Scientist: The target is profilin, with this sequence: MSWDSYIDNLLAQAKDATGNCHADKACIIGLDGGAPWTSAGHACAVKLQPEECTKIANCFKNKDFTSFMSSGIHAEGEKYQFLREEDGKLVLGKKKDHGAITIQASKTALVIGHTKEGGQQGNTNKAVAVIAEYLESLGM

The starting binder is a nanobody, numbered sequentially along its chain: EVQLVESGGGLVQPGRSLTLSCAASGFTIPDHVMGWYRQAPGKQRELVAAIGKLEIEYADSVKGRFTISRDNAKNSIYLQMNSLRPEDTALYYCAAIDGRILKAYWGQGTQVTVSS

Colleague: All the structures and outcomes here are computed predictions, and none has been tested experimentally.

Scientist: What does G52Y+L54I, in the binder's CDR2, do in the first trial?

Colleague: It is predicted to bind far worse. In the parent sequence, G52 grazes target S2 and W3, and L54 rests against target T38 and S39. The variant has no reliable placement on profilin, so its contacts can't be read. A rigid tyrosine ring may crowd the space beside target W3, but the two mutations aren't separated.

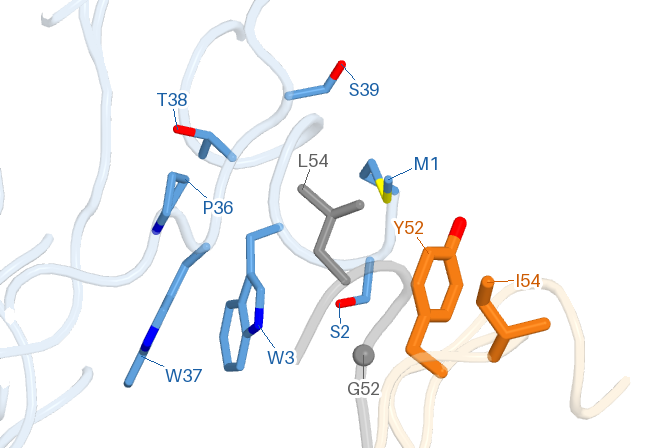
Binder mutations G52Y+L54I near target S2, W3, T38 and S39, with old side chains in gray, new ones in orange and target residues in blue. Each close-up shows one of several predicted models, with close polar atoms joined by dashes; some don't hold up in repeat predictions, and the text doesn't count them.

Scientist: How about G52D+K53G?

Colleague: That is a poorer predicted binder, again without a dependable pose. Binder K53 originally hydrogen-bonds to target S2 through its backbone, which glycine could also do in principle. The cost may come from a charge at position 52 or from a floppier loop.

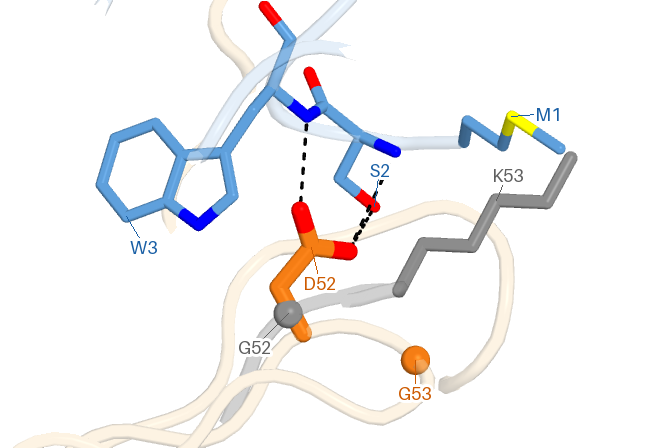
Binder mutations G52D+K53G beside target M1, S2 and W3.

Scientist: And G52M+E57F?

Colleague: Predicted binding is about the same. Binder M52 reaches target W3 and W37, while F57 gives up the glutamate's hydrogen bond and packing with target W37 and lies against target T108. Binder L54 also loses target S39, and binder E55 loses target W37. Gains and losses may cancel, and the parent sequence stays.

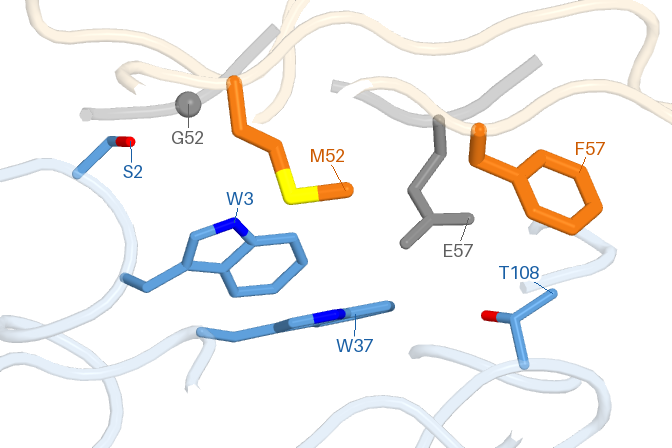
Binder mutations G52M+E57F with target S2, W3, W37 and T108.

Scientist: What happens with two aspartates, G52D+L54D?

Colleague: They are predicted to impair binding. The leucine that lay against target T38 and S39 is gone, and the complex is too uncertain to describe. Both trials containing G52D fare worse, which suggests that a carboxylate is unwelcome near target W3, though neither tests it alone.

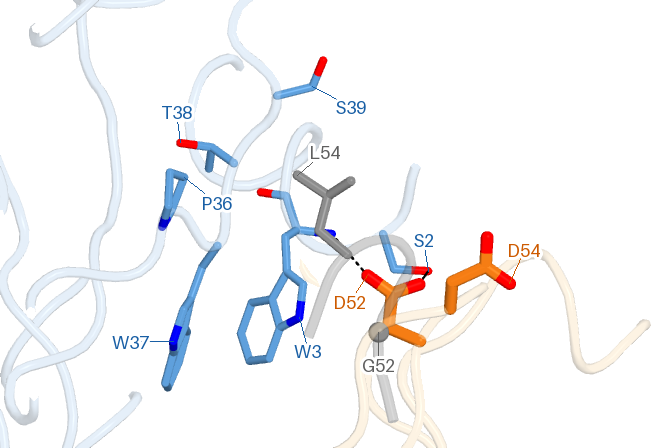
Binder mutations G52D+L54D near target S2, W3, T38 and S39.

Scientist: Moving to the binder's CDR3, what about R100S?

Colleague: It is predicted to bind about as well as the parent sequence and isn't kept. Arginine and serine both hydrogen-bond to target N9 through the binder's backbone, so the long, charged side chain appears dispensable.

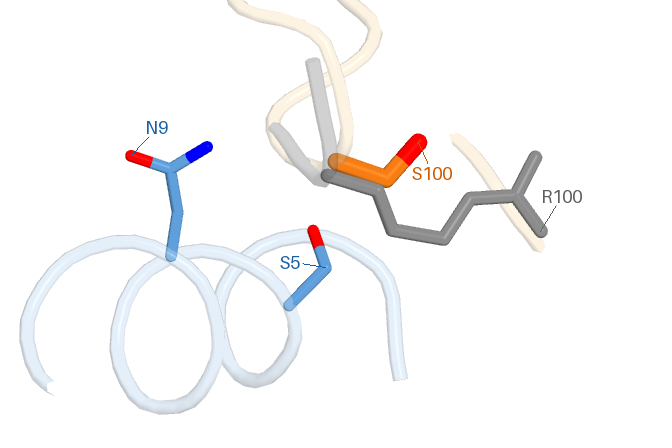
Binder mutation R100S beside target S5 and N9.

Scientist: What does A104S do?

Colleague: It leaves predicted binding essentially unchanged. Binder A104, in CDR3, only brushes target Y134, and serine makes similarly faint contact with target Y134 and L138. An added hydroxyl at this edge of the interface seems to matter little, and alanine stays.

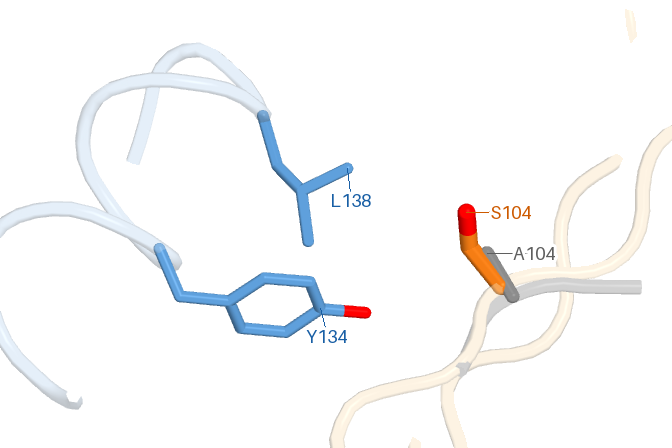
Binder mutation A104S near target Y134 and L138.

Scientist: And I97F, in the same loop?

Colleague: That is a far better predicted binder, and it becomes the parent sequence. Binder I97 sits against target Y134, L138 and M140. Phenylalanine keeps L138 and M140, though not Y134, and binder G99 gains a backbone hydrogen bond to target S5. The larger, flat ring plausibly fits the nonpolar surface at profilin's C-terminus more snugly and may help settle CDR3 against the N-terminal helix. As the only mutation in this trial, I97F gets the credit.

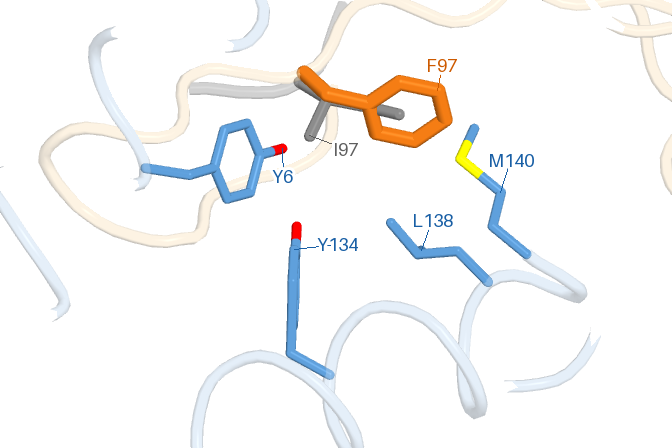
Binder mutation I97F among target Y6, Y134, L138 and M140.

Scientist: With F97 in place, how does E55W+L102W fare?

Colleague: It is predicted to bind far worse. In CDR2, binder position 55 shifts from target A35 and W37 to W3 and W37. In CDR3, W102 keeps target N9, I131 and Y134 and adds V130, but loses the leucine's contact with Y6 and its backbone hydrogen bond to Y134. Binder G99 and R100 gain backbone hydrogen bonds, yet binder V33 and K53 let go of target S2, and L54 of target S39. The bulky rings may push the nanobody out of register, although neither can be blamed individually.

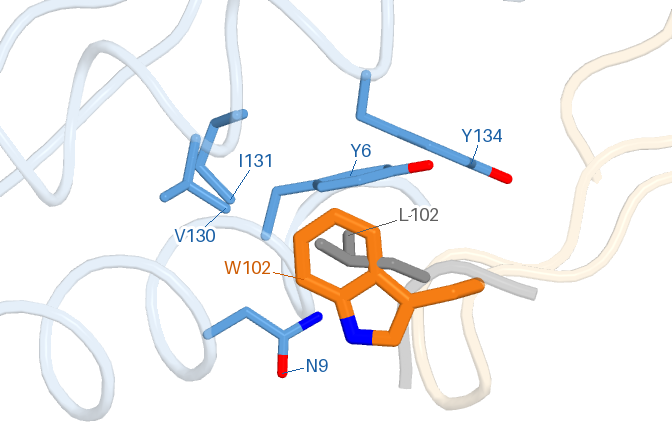
Binder mutation L102W with target Y6, N9, V130, I131 and Y134.

Scientist: What is the outcome of F97R?

Colleague: It is predicted to impair binding severely. The binder loses the ring that lay against target L138 and M140, and no trustworthy arrangement of the complex emerges. Those nonpolar side chains probably offer nothing to repay the cost of taking arginine's charge out of water.

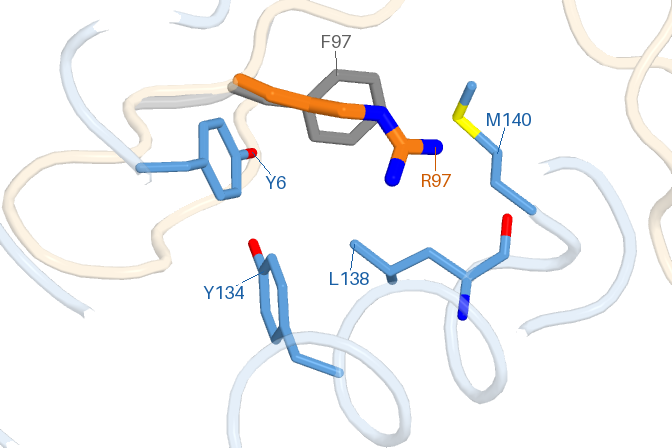
Binder mutation F97R among target Y6, Y134, L138 and M140.

Scientist: And F97Y?

Colleague: Tyrosine makes a poorer predicted binder, though the drop is smaller than with arginine. Its ring still meets target L138 and M140. Elsewhere, binder L102 loses its backbone hydrogen bond to target Y134, and binder L54 picks up target T38. Since the only chemical difference is a hydroxyl, I infer that this site prefers a fully nonpolar ring. F97 stays.

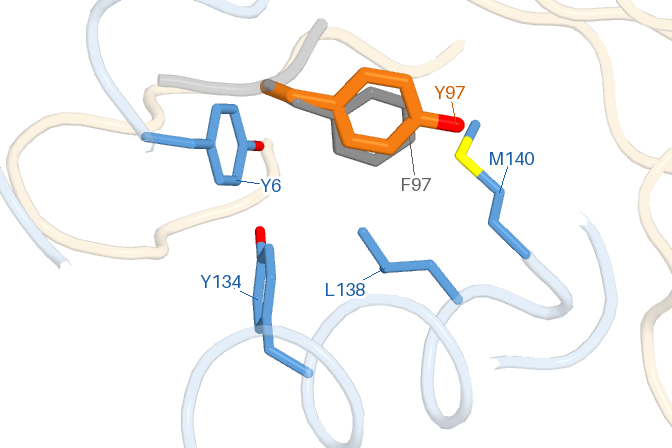
Binder mutation F97Y beside target Y6, Y134, L138 and M140.

Scientist: What about two lysines in CDR3, G99K+R100K?

Colleague: The pair is predicted to bind much worse. In the parent sequence, the backbones of G99 and R100 hydrogen-bond to target S5 and N9, respectively, whereas the variant can't be placed with confidence. Position 100 accepts serine in the earlier trial, so suspicion falls on G99K. Glycine may allow a close approach or a backbone turn that lysine can't manage, but that mutation isn't isolated.

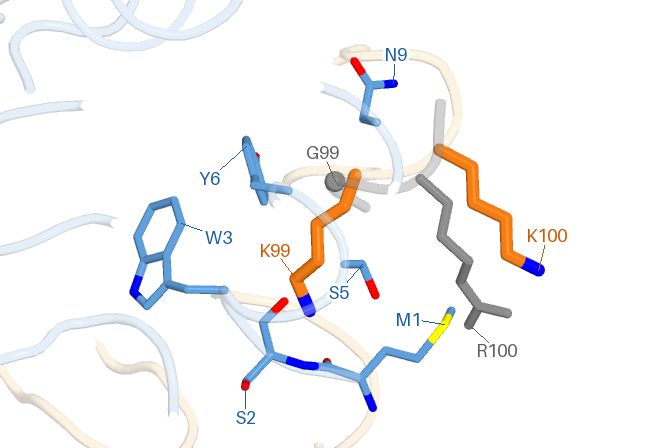
Binder mutations G99K+R100K near target S2, S5, Y6 and N9.

Scientist: How does L54D do on its own?

Colleague: It is a comparable predicted binder and isn't carried forward. Binder L54 touches target S39, while aspartate finds no lasting partner. The backbone hydrogen bonds from binder G99 to target S5 and from binder L102 to target Y134 also disappear, so the contacts don't explain the unchanged outcome. The result does add to the suspicion that G52D is the costly part of G52D+L54D, although the parent sequence differs.

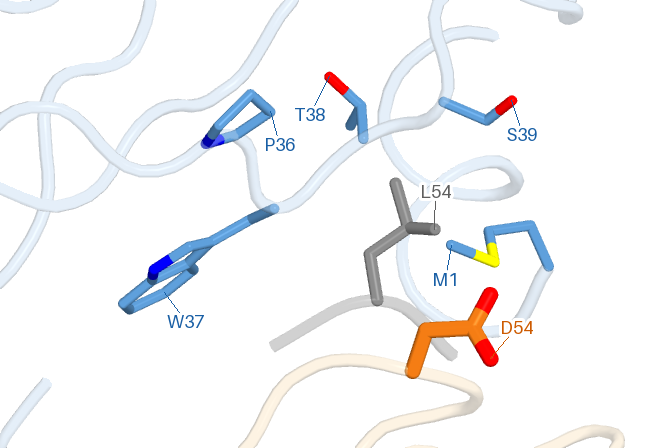
Binder mutation L54D beside target P36, W37, T38 and S39.

Scientist: What comes of H32F+E57L, in CDR1 and CDR2?

Colleague: It is predicted to improve binding, and both mutations join the parent sequence. Binder L57 gives up the glutamate's hydrogen bond to target W37 but stays against that residue and also reaches target M140. Binder L54 gains contact with target P36, while F32, like the histidine, only skims target S2. A leucine bridging two nonpolar side chains is an appealing explanation, but F32 could contribute by shaping CDR1.

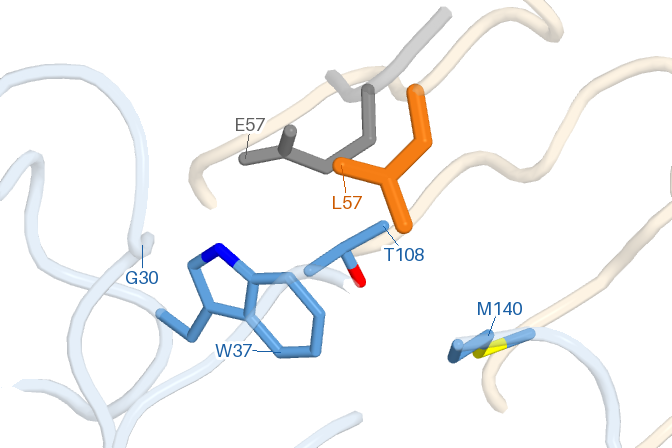
Binder mutation E57L with target W37, T108 and M140.

Scientist: And P30T+E55V, in those same two loops?

Colleague: This variant is predicted to bind better and becomes the parent sequence. Binder P30 has only glancing contact with target M1 and S2, whereas T30 forms a backbone-to-backbone hydrogen bond with S2. Replacing proline frees the backbone and restores its amide hydrogen, either of which might permit that bond. Binder V55 lies against target W37 as the glutamate does, but without bringing a charge near the ring. Either mutation, or both, could account for the gain.

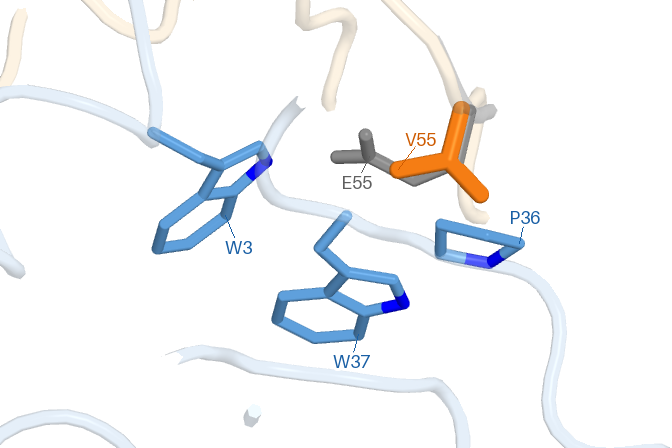
Binder mutation E55V near target W3, P36 and W37.

Scientist: What does K53G do by itself?

Colleague: Predicted binding hardly moves, so lysine stays. Glycine loses the lysine's contact with target M1 but preserves the backbone hydrogen bond to target S2. Target W3 gains a hydrogen bond with the backbone of binder G52 and packing from binder V55. Meanwhile, binder L47 leaves target M140, and binder L54 leaves target P36 and S39. This looks like an even trade, and it also hints that G52D is the problem in G52D+K53G.

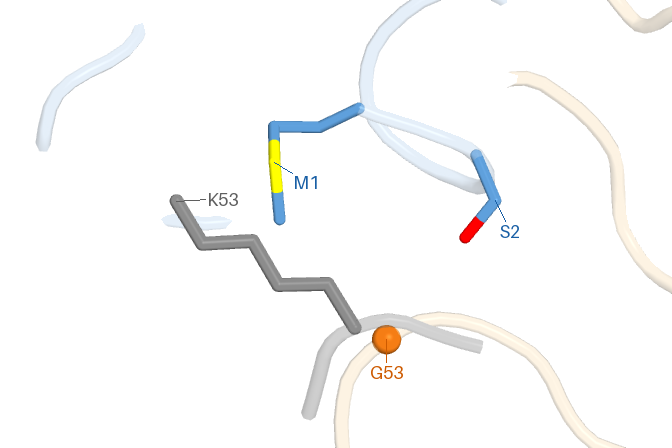
Binder mutation K53G beside target M1 and S2.

Scientist: How about G52S+R100Y?

Colleague: It is predicted to bind about equally well, and the parent sequence is unchanged. Binder S52 hydrogen-bonds to target W3, which glycine only grazes. Binder Y100 retains the backbone hydrogen bond to target N9 and adds packing against target S5 and D8, while binder L54 loses target P36. The added contacts bring no clear benefit, perhaps because these polar groups are already well served by water.

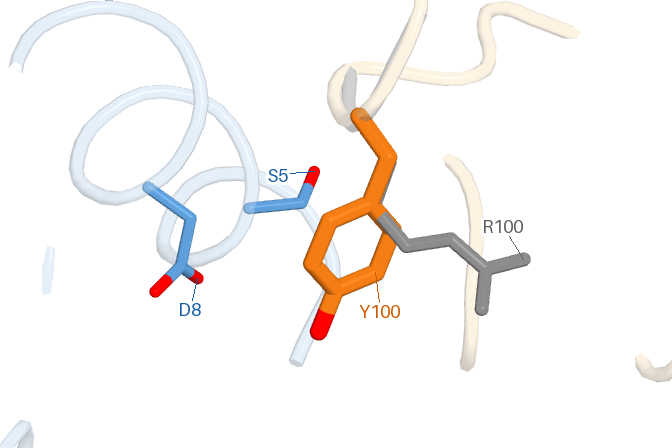
Binder mutation R100Y with target S5 and D8.

Scientist: And F32I+L57Y?

Colleague: That is a far poorer predicted binder. Binder Y57 lies against target T108, leaving the leucine's partners, target W37 and M140. Binder I32 meets target M1 where phenylalanine only skims S2, and binder D98 also reaches M1, but binder K53 loses its backbone hydrogen bond to target S2. Losing the leucine's bridge is a plausible cause. Phenylalanine at 57 also moves to target T108 in G52M+E57F without a net penalty, but there it replaces glutamate and has no such bridge to lose. F32I may share the responsibility.

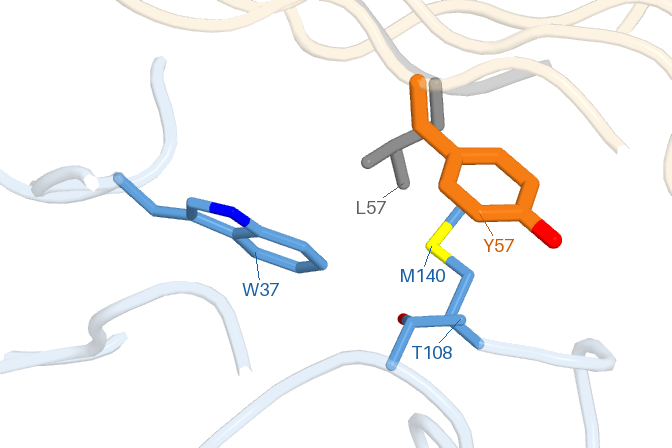
Binder mutation L57Y among target W37, T108 and M140.

Scientist: Which design ranks highest overall?

Colleague: The one carrying P30T+H32F+E55V+E57L+I97F. It is predicted to bind far better than the starting nanobody, and its interface is modelled with confidence. Its sequence is: EVQLVESGGGLVQPGRSLTLSCAASGFTITDFVMGWYRQAPGKQRELVAAIGKLVILYADSVKGRFTISRDNAKNSIYLQMNSLRPEDTALYYCAAFDGRILKAYWGQGTQVTVSS

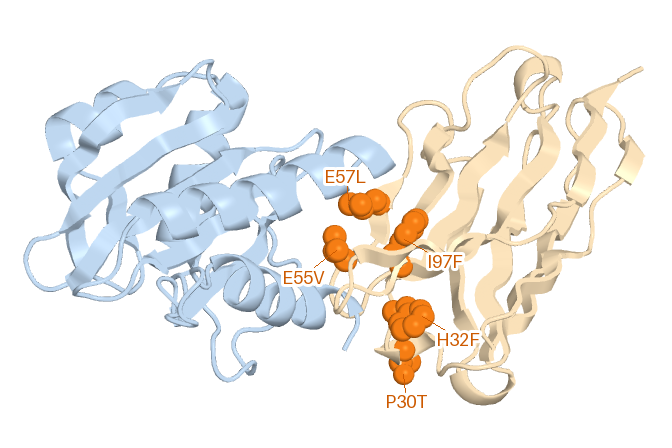
The whole final complex, with profilin in pale blue, the binder in pale orange and the side chains that differ from the start as orange spheres.

Scientist: So what does this target want from a binder?

Colleague: The predictions favor well-fitted nonpolar side chains over profilin's C-terminal residues and its W37. The clearest case is phenylalanine at binder position 97, against target L138 and M140, with the binder's framework residues Y37 and L47 on the same patch. Binder L102 spans target Y6, N9, I131 and Y134. Around target W37, the favored design uses valine at binder position 55 and leucine at 57, though each arrives with a second mutation.

Along the target's N-terminal helix, the binder's backbone does much of the work: T30 and K53 hydrogen-bond to target S2, G99 to target S5, and R100 to target N9, while binder V33 covers target S2 and W3. Glycine is probably worth keeping at 99, whereas binder positions 53, 54, 100 and 104 tolerate the single substitutions tried.

The predictions disfavor arginine or tyrosine at binder position 97. Less certainly, because the evidence comes from paired mutations, they also disfavor aspartate or tyrosine at 52, tyrosine at 57, lysine at 99, and tryptophans at 55 and 102 together.